# Mutating a minibinder against a calcium-binding protein

The target is a calcium-binding protein from *Dankookia rubra*.

Target sequence: MQPAPNQPMGFCLGLIFRRTTMGSRTGSDAHDVIFGSAGADLLSGMGGNDMLFGGAGADTIISGTNIDVLIGGAGADTFIFQRGDGADLIADARIGIDHVLIIGVEQDEVSFHAGEDGTLQAWYGGTDGSAADHGTITLSGYTMNDVGAMRDLFIFG

Starting binder: SRKERLRAQLRKDLAELEAITLEELMKELSKSVSEADIIDLYEMTMDTAEAIRQALETDASEEVLENLVRAKRGIMLYRNHMKNLRKNQ

Folding the sequences together gives this model.
Amino acid sequence: MQPAPNQPMGFCLGLIFRRTTMGSRTGSDAHDVIFGSAGADLLSGMGGNDMLFGGAGADTIISGTNIDVLIGGAGADTFIFQRGDGADLIADARIGIDHVLIIGVEQDEVSFHAGEDGTLQAWYGGTDGSAADHGTITLSGYTMNDVGAMRDLFIFG
Amino acid sequence: SRKERLRAQLRKDLAELEAITLEELMKELSKSVSEADIIDLYEMTMDTAEAIRQALETDASEEVLENLVRAKRGIMLYRNHMKNLRKNQ
């Protein structure tokens, strides 16, 4: 099969590999694949189903809405979420090194659950068990046995 | 030698990605996420495979090859993540 497909306009931004630069990299409302540089970067997925790779350096990674996969890479990275961000995965969060910040959400608004495969999930923003503004952060490599250590990963405020 | 290792890995990755079909993903993921989400994953998979193919057919830089290895790993993480989400009833 010879693929020379007419890509939708969103694909032009979604799979574009960018030059190595320090600074901000922002996706679109389509699915995107965004790579950071070897330096400290700010990555934002915006809407859509995205993959964000921080690379080396102390990166700040904002998932955006919908289902995202976030990979911090080397360095002390900060993953930022807010209400309405959907169901996201952090593939490589490291307690004591990386941080997860949930903007506008207090510690008592976050609960921890086992996902279907036993992987630890932080549920945030829900107030009464409703899914209306409830987000989910799946933390690969962790289980409910690790809940006590989450205070060393999460920053609330 | 590092570039040669990345190219060898990407040949394996390409074969794996090209074997993935939309039908297979629909059967695996439809109880967990929406059809639109599955189509997005499939399209990202196809785009990644094409980018790998082009990189292997040209003399792509080591940085591009490394990013493509990461992108393929990301596809597999994404697929597994979607599979393990729980649709609210």

Every structure and binding outcome here comes from computation, not measurement.

## Asn67Gln

Predicted affinity for the target decreases following the binder mutation Asn67Gln, with the starting design as reference. Asn67, in helix 4, rests against target Phe17 and Phe35. Glutamine carries the same amide one carbon farther out and keeps only the Phe35 contact, so losing the other ring may be the cost. The starting design remains the template, the best design so far, on which each mutant is built.

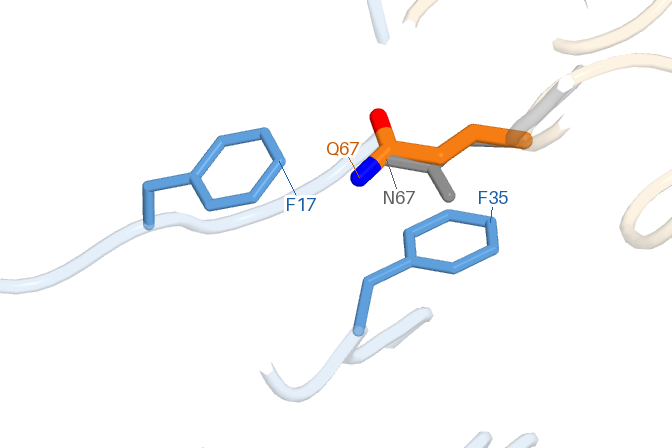
Asn67Gln beside target Phe17 and Phe35, with the old side chain gray, the new one orange and target residues blue. Dashes in these pictures mark polar contacts in a single prediction; the text counts only contacts that most of the models share.

## Thr48Phe

Relative to the template, Thr48Phe makes the modelled interaction weaker. Thr48, in helix 3, only grazes target Leu15, whereas phenylalanine packs against it. This hydrophobic pairing looks favorable, and the contacts do not explain the decline.

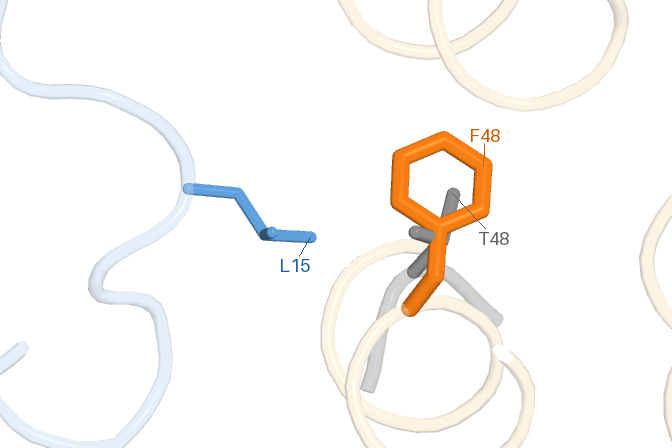
Thr48Phe beside target Leu15.

## Met82Ile

It would seem that Met82Ile leaves predicted affinity about where it was. Met82, in helix 4, brushes target Asn49 and Ile67; the shorter, branched isoleucine brushes only Ile67. Elsewhere, binder Asp47 gains a hydrogen bond to target His31, while binder Tyr78 loses one to the backbone of target Asp50. These changes may offset each other. The template keeps methionine.

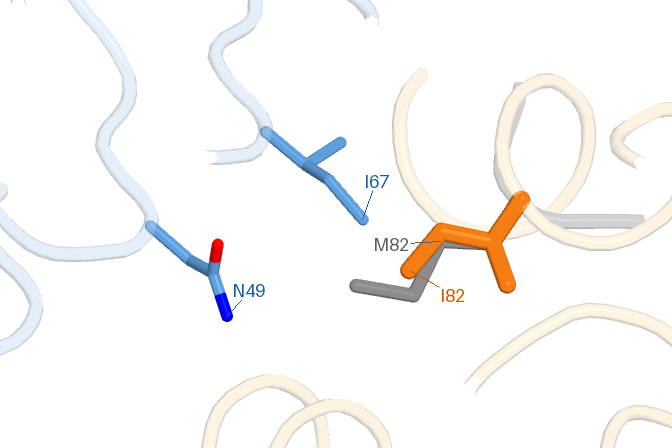
Met82Ile with target Asn49 and Ile67.

## Asn67Ser

Asn67Ser is a probable impairment to computed binding. Like glutamine, serine keeps the contact with target Phe35 and loses target Phe17, and here the binder also shifts on the target. Since a longer and a shorter polar side chain both fare worse, asparagine's reach may suit this spot.

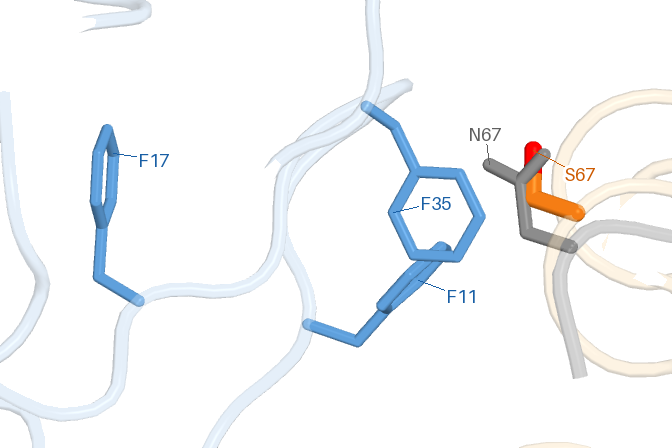
Asn67Ser with target Phe11, Phe17 and Phe35.

## Val64Glu

Consider Val64Glu: relative to the template, predicted affinity is raised. Neither side chain at this helix 4 position makes a lasting contact with the target, so contacts offer no explanation. Glutamate generally suits an exposed helix better than valine does, which might help indirectly. This mutant becomes the template.

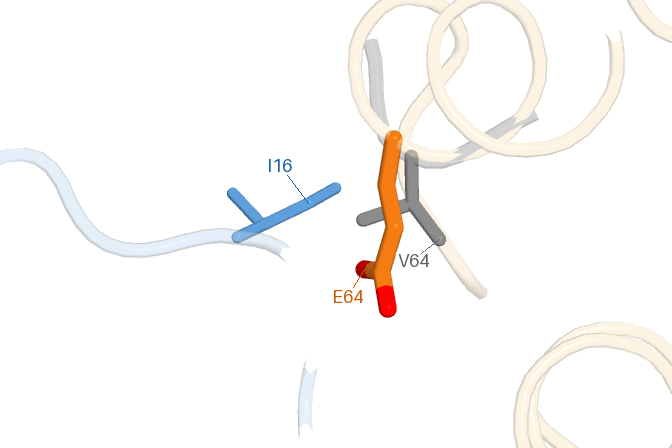
Val64Glu with target Ile16.

## Tyr78Met and Arg86Lys

Following Tyr78Met and Arg86Lys together, expected affinity increases over the template's. Tyr78, in helix 4, lies against target Asn49, Met51, Ile67 and Val69, and hydrogen-bonds to the target backbone at Asp50 and Ile67. Methionine gives up those bonds and keeps the Asn49 and Val69 contacts, while neighboring binder Leu77 gains packing against target Val69 and Ile71. A slimmer, flexible side chain may let the helix settle onto these nonpolar strand residues.

In the loop after helix 4, Lys86 preserves arginine's salt bridge to target Glu116 and also packs against that residue. Neither mutation is tested alone, so the credit cannot be assigned. Both enter the template.

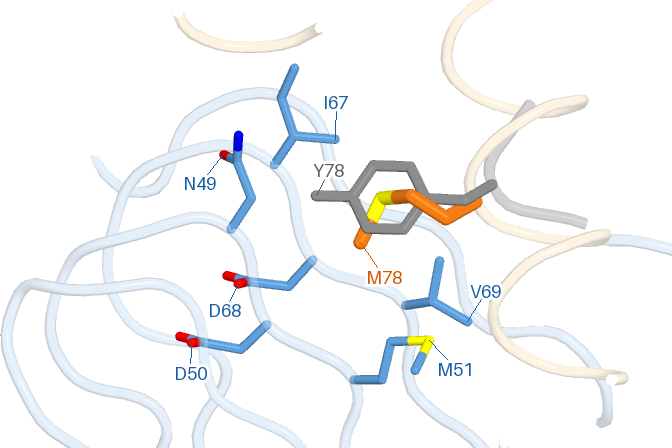
Tyr78Met among target Asn49, Asp50, Met51, Ile67, Asp68 and Val69.

## Thr48Glu

Thr48Glu makes the predicted interaction neither stronger nor weaker than the template's. Glutamate loses threonine's faint touch on target Leu15 and finds no steady partner. Together with the phenylalanine mutant, this suggests that reaching Leu15 from here is worth little. Threonine stays.

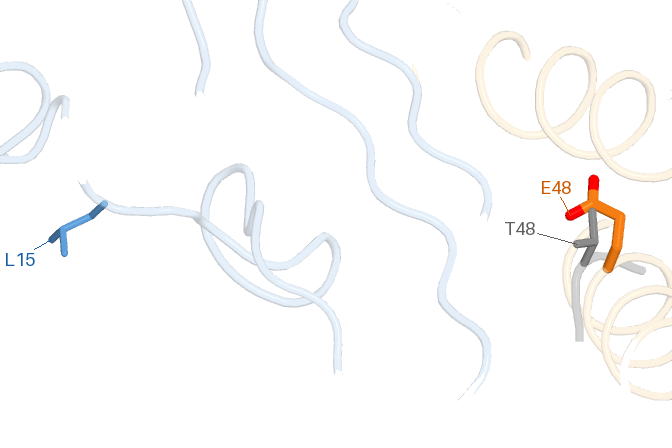
Thr48Glu beside target Leu15.

## Asp47Glu

Asp47Glu appears to leave computed affinity higher. In the template, Asp47 of helix 3 only skims target Gly14, Leu15 and His31. Glutamate has the same charge and one more methylene, and it hydrogen-bonds to His31. The extra reach probably places the carboxylate better against this loop histidine. The mutation is carried forward.

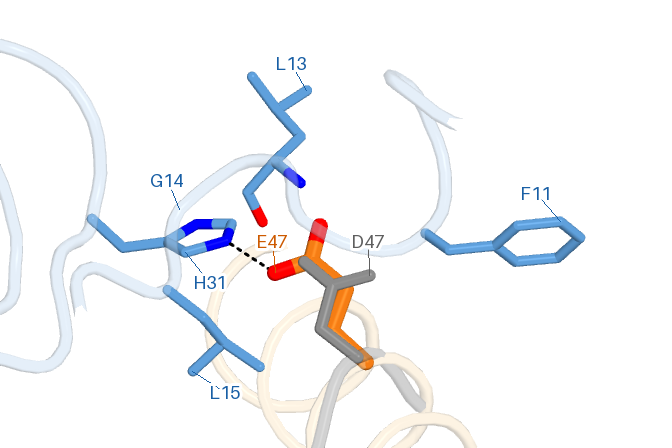
Asp47Glu with target Phe11, Leu13, Gly14, Leu15 and His31.

## Gly74Arg

For Gly74Arg, the prediction is a probable impairment, and a large one. Gly74, in helix 4, lies just within reach of target Met51 and Phe53. Arginine presses on both, and on target Phe35 and Ile71. Binder Met78 gains contacts with target Met51 and Ile67, while binder Met44 loses target Val33. Despite the added packing, a bulky, charged group now sits in a hydrophobic patch, where crowding and the loss of surrounding water are likely to be costly.

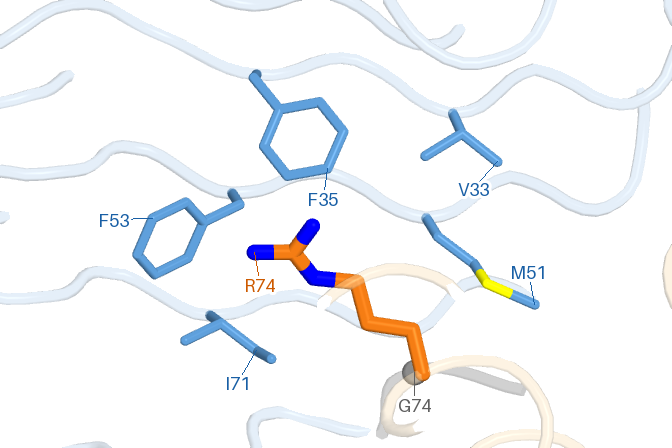
Gly74Arg among target Val33, Phe35, Met51, Phe53 and Ile71.

## Leu68Ile

Take Leu68Ile: predicted affinity is neither raised nor lowered. At this helix 4 position, isoleucine turns leucine's marginal contact with target Phe17 into fuller packing, and binder Glu64 also meets that ring. Binder Met44 loses target Val33. Either hydrophobic isomer seems acceptable, and the template retains leucine.

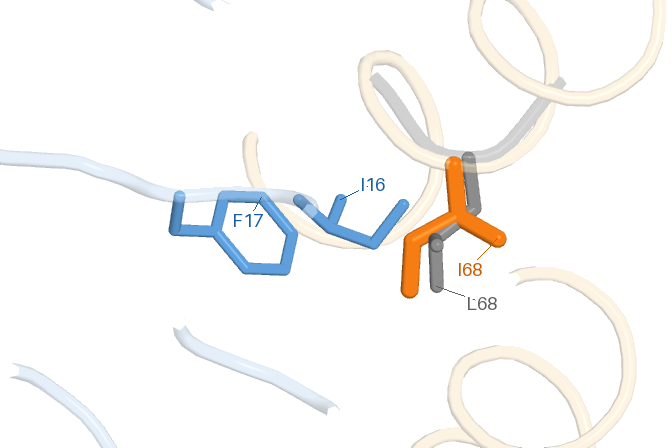
Leu68Ile beside target Ile16 and Phe17.

## Ala71Leu

With the template as reference, modelled affinity decreases following Ala71Leu. Ala71, in helix 4, sits lightly over target Val33, Phe35, Met51 and Phe53. Leucine engages only Val33, which binder Met44 no longer packs against. That Met44 contact also disappears in mutants with unchanged outcomes, so the likelier problem is too much bulk between the helix and the target's strands.

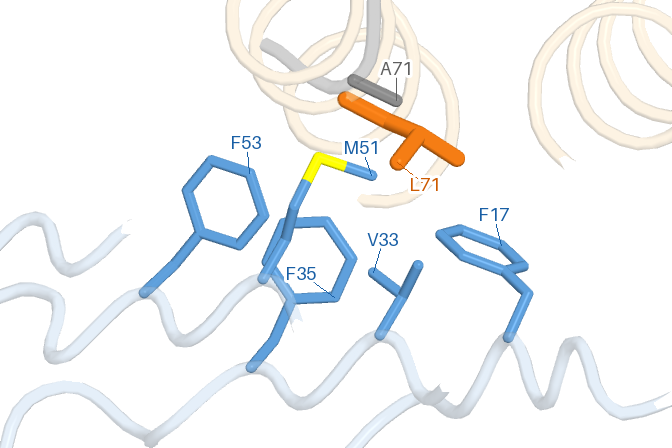
Ala71Leu with target Phe17, Val33, Phe35, Met51 and Phe53.

## Gly74Ala

Relative to the template, Gly74Ala weakens the predicted interaction. The added methyl group packs against target Met51 and Phe53, which glycine scarcely reaches, and binder Met44 again loses target Val33. Alanine is uncharged and normally favors helices, so its result points to limited space. That reading also fits the heavier penalty for arginine, and glycine stays.

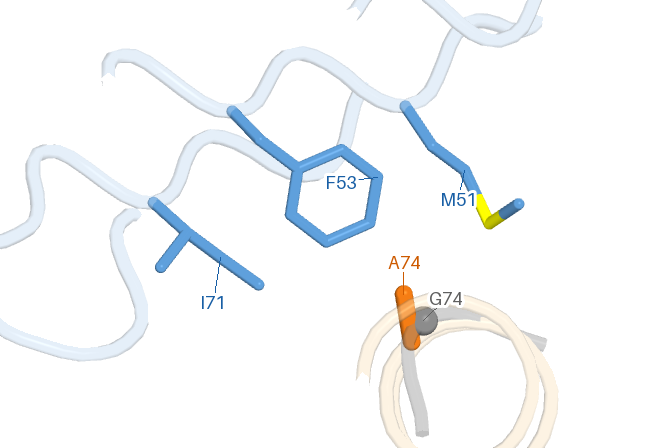
Gly74Ala with target Met51, Phe53 and Ile71.

## Asp13Asn

It would seem that Asp13Asn leaves expected affinity essentially unchanged. This helix 1 position has no persistent target contact before or after, so removing its charge plausibly matters little to the interface. The mutation is not kept.

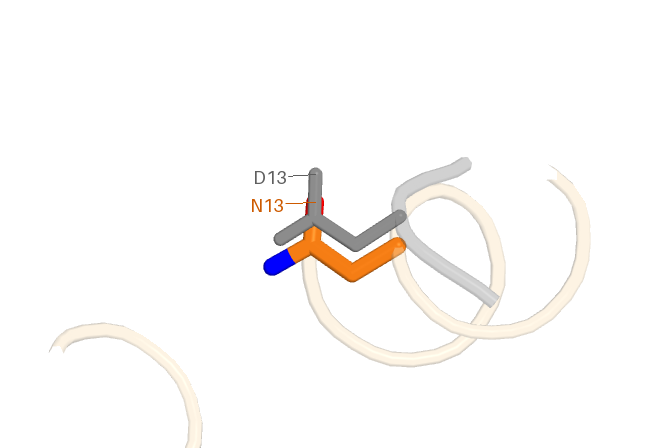
Asp13Asn, with no target residue near enough to be drawn.

## Met78Arg

Met78Arg is, by prediction, a probable and severe impairment. Binder Met78 nestles against target Asn49, Asp68 and Val69. Arginine keeps the Asn49 and Val69 contacts and hydrogen-bonds to the target backbone at Asn49, Asp50 and Ile67, while binder Asp37 loses its packing against target Ile67. The new bonds may not repay the cost of partly burying a charge.

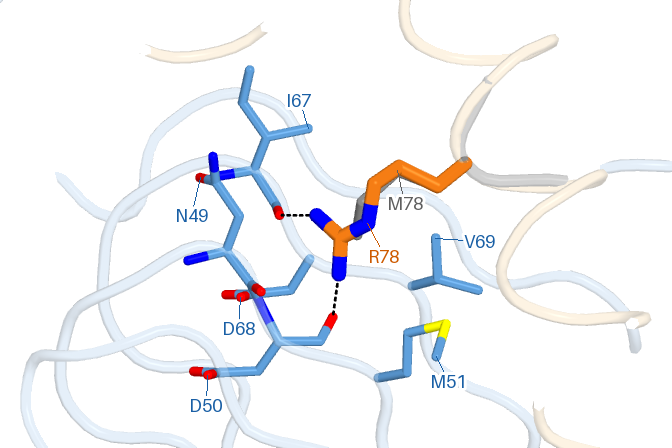
Met78Arg among target Asn49, Asp50, Met51, Ile67, Asp68 and Val69.

## Met78Ser

Consider Met78Ser: relative to the template, computed affinity is greatly lowered. Of methionine's contacts with target Asn49, Asp68 and Val69, serine retains just a trace of the last, and the binder moves on the target. Serine is probably too short and polar to fill the site, so methionine remains.

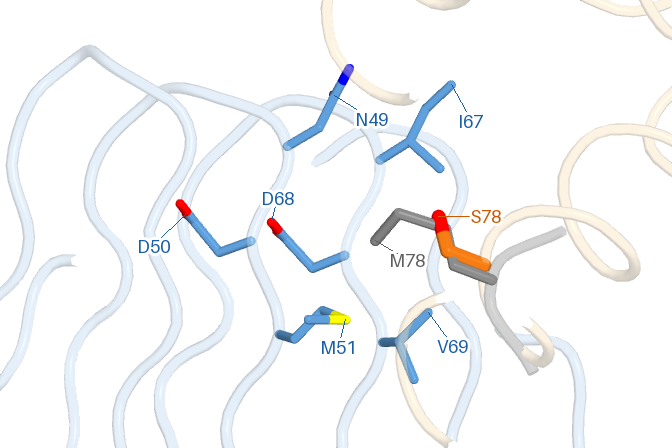
Met78Ser among target Asn49, Asp50, Met51, Ile67, Asp68 and Val69.

## Asp40Leu and Leu77Phe

Following Asp40Leu and Leu77Phe together, predicted affinity falls far below the template's. Asp40, in helix 3, hydrogen-bonds to target His31 and Asn49; leucine still rests against His31 but can form neither bond. In helix 4, Phe77 keeps leucine's contact with target Val69 and trades target Ile71 for Leu89 and Ala91. The lost hydrogen bonds, the larger ring or both could be responsible. Neither mutation is kept.

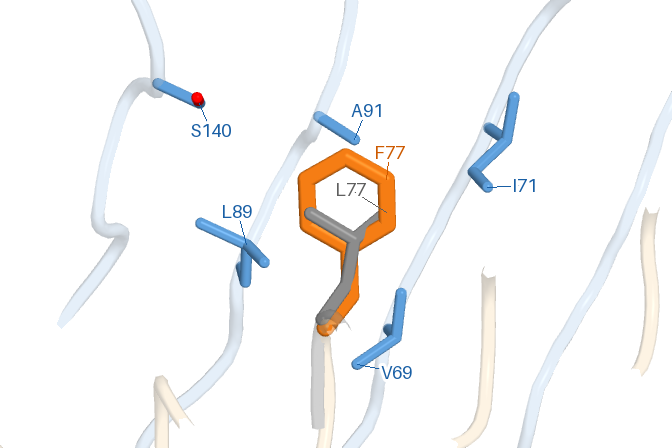
Leu77Phe with target Val69, Ile71, Leu89, Ala91 and Ser140.

## The final design

The best design carries Asp47Glu, Val64Glu, Tyr78Met and Arg86Lys. It is predicted to bind far better than the starting binder, and its interface is modelled with confidence.

Final binder: SRKERLRAQLRKDLAELEAITLEELMKELSKSVSEADIIDLYEMTMETAEAIRQALETDASEEELENLVRAKRGIMLMRNHMKNLKKNQ

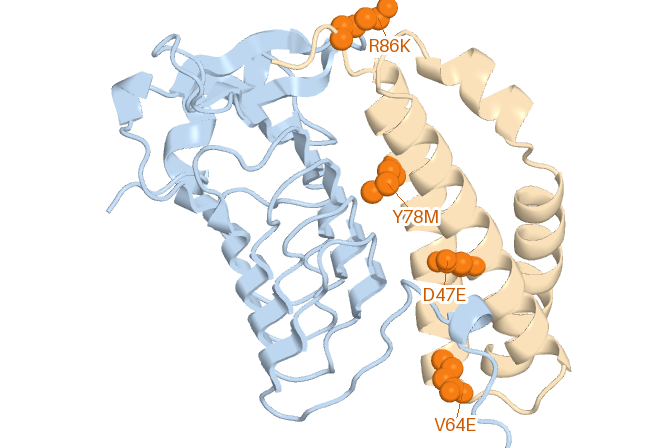
The final complex, with the target pale blue, the binder pale orange and side chains that differ from the start as orange spheres.

## What this target wants from a binder

The predictions favor close, largely nonpolar packing against the target's strands, supplied by helices 3 and 4. Binder Met44 and Ile75 cover target Met51, binder Arg70 lies against target Phe53, and binder Leu77 meets target Val69 and Ile71, though none of these is mutated alone. Among the side chains tried, the models prefer flexible, uncharged methionine at binder position 78, asparagine at 67, and very small residues at 71 and 74: alanine and glycine, respectively.

Around this core, the favored design offers polar partners to the target's loops. Acidic binder residues Asp37, Asp40 and Glu47 hydrogen-bond to target Asn49 or His31, with the longer acid preferred at 47. Binder His81 bonds to the backbone of target Ala87, and binder Asn84 and Lys86 meet target Asp117 and Glu116. Glutamate is also favored at binder position 64, without a steady contact.

The predictions argue against added bulk at binder positions 71 and 74, phenylalanine at 48, arginine or serine at 78, and the pairing of Asp40Leu with Leu77Phe. On this surface, extra contacts alone are a poor guide to predicted affinity; the size and polarity of the side chain appear to matter more.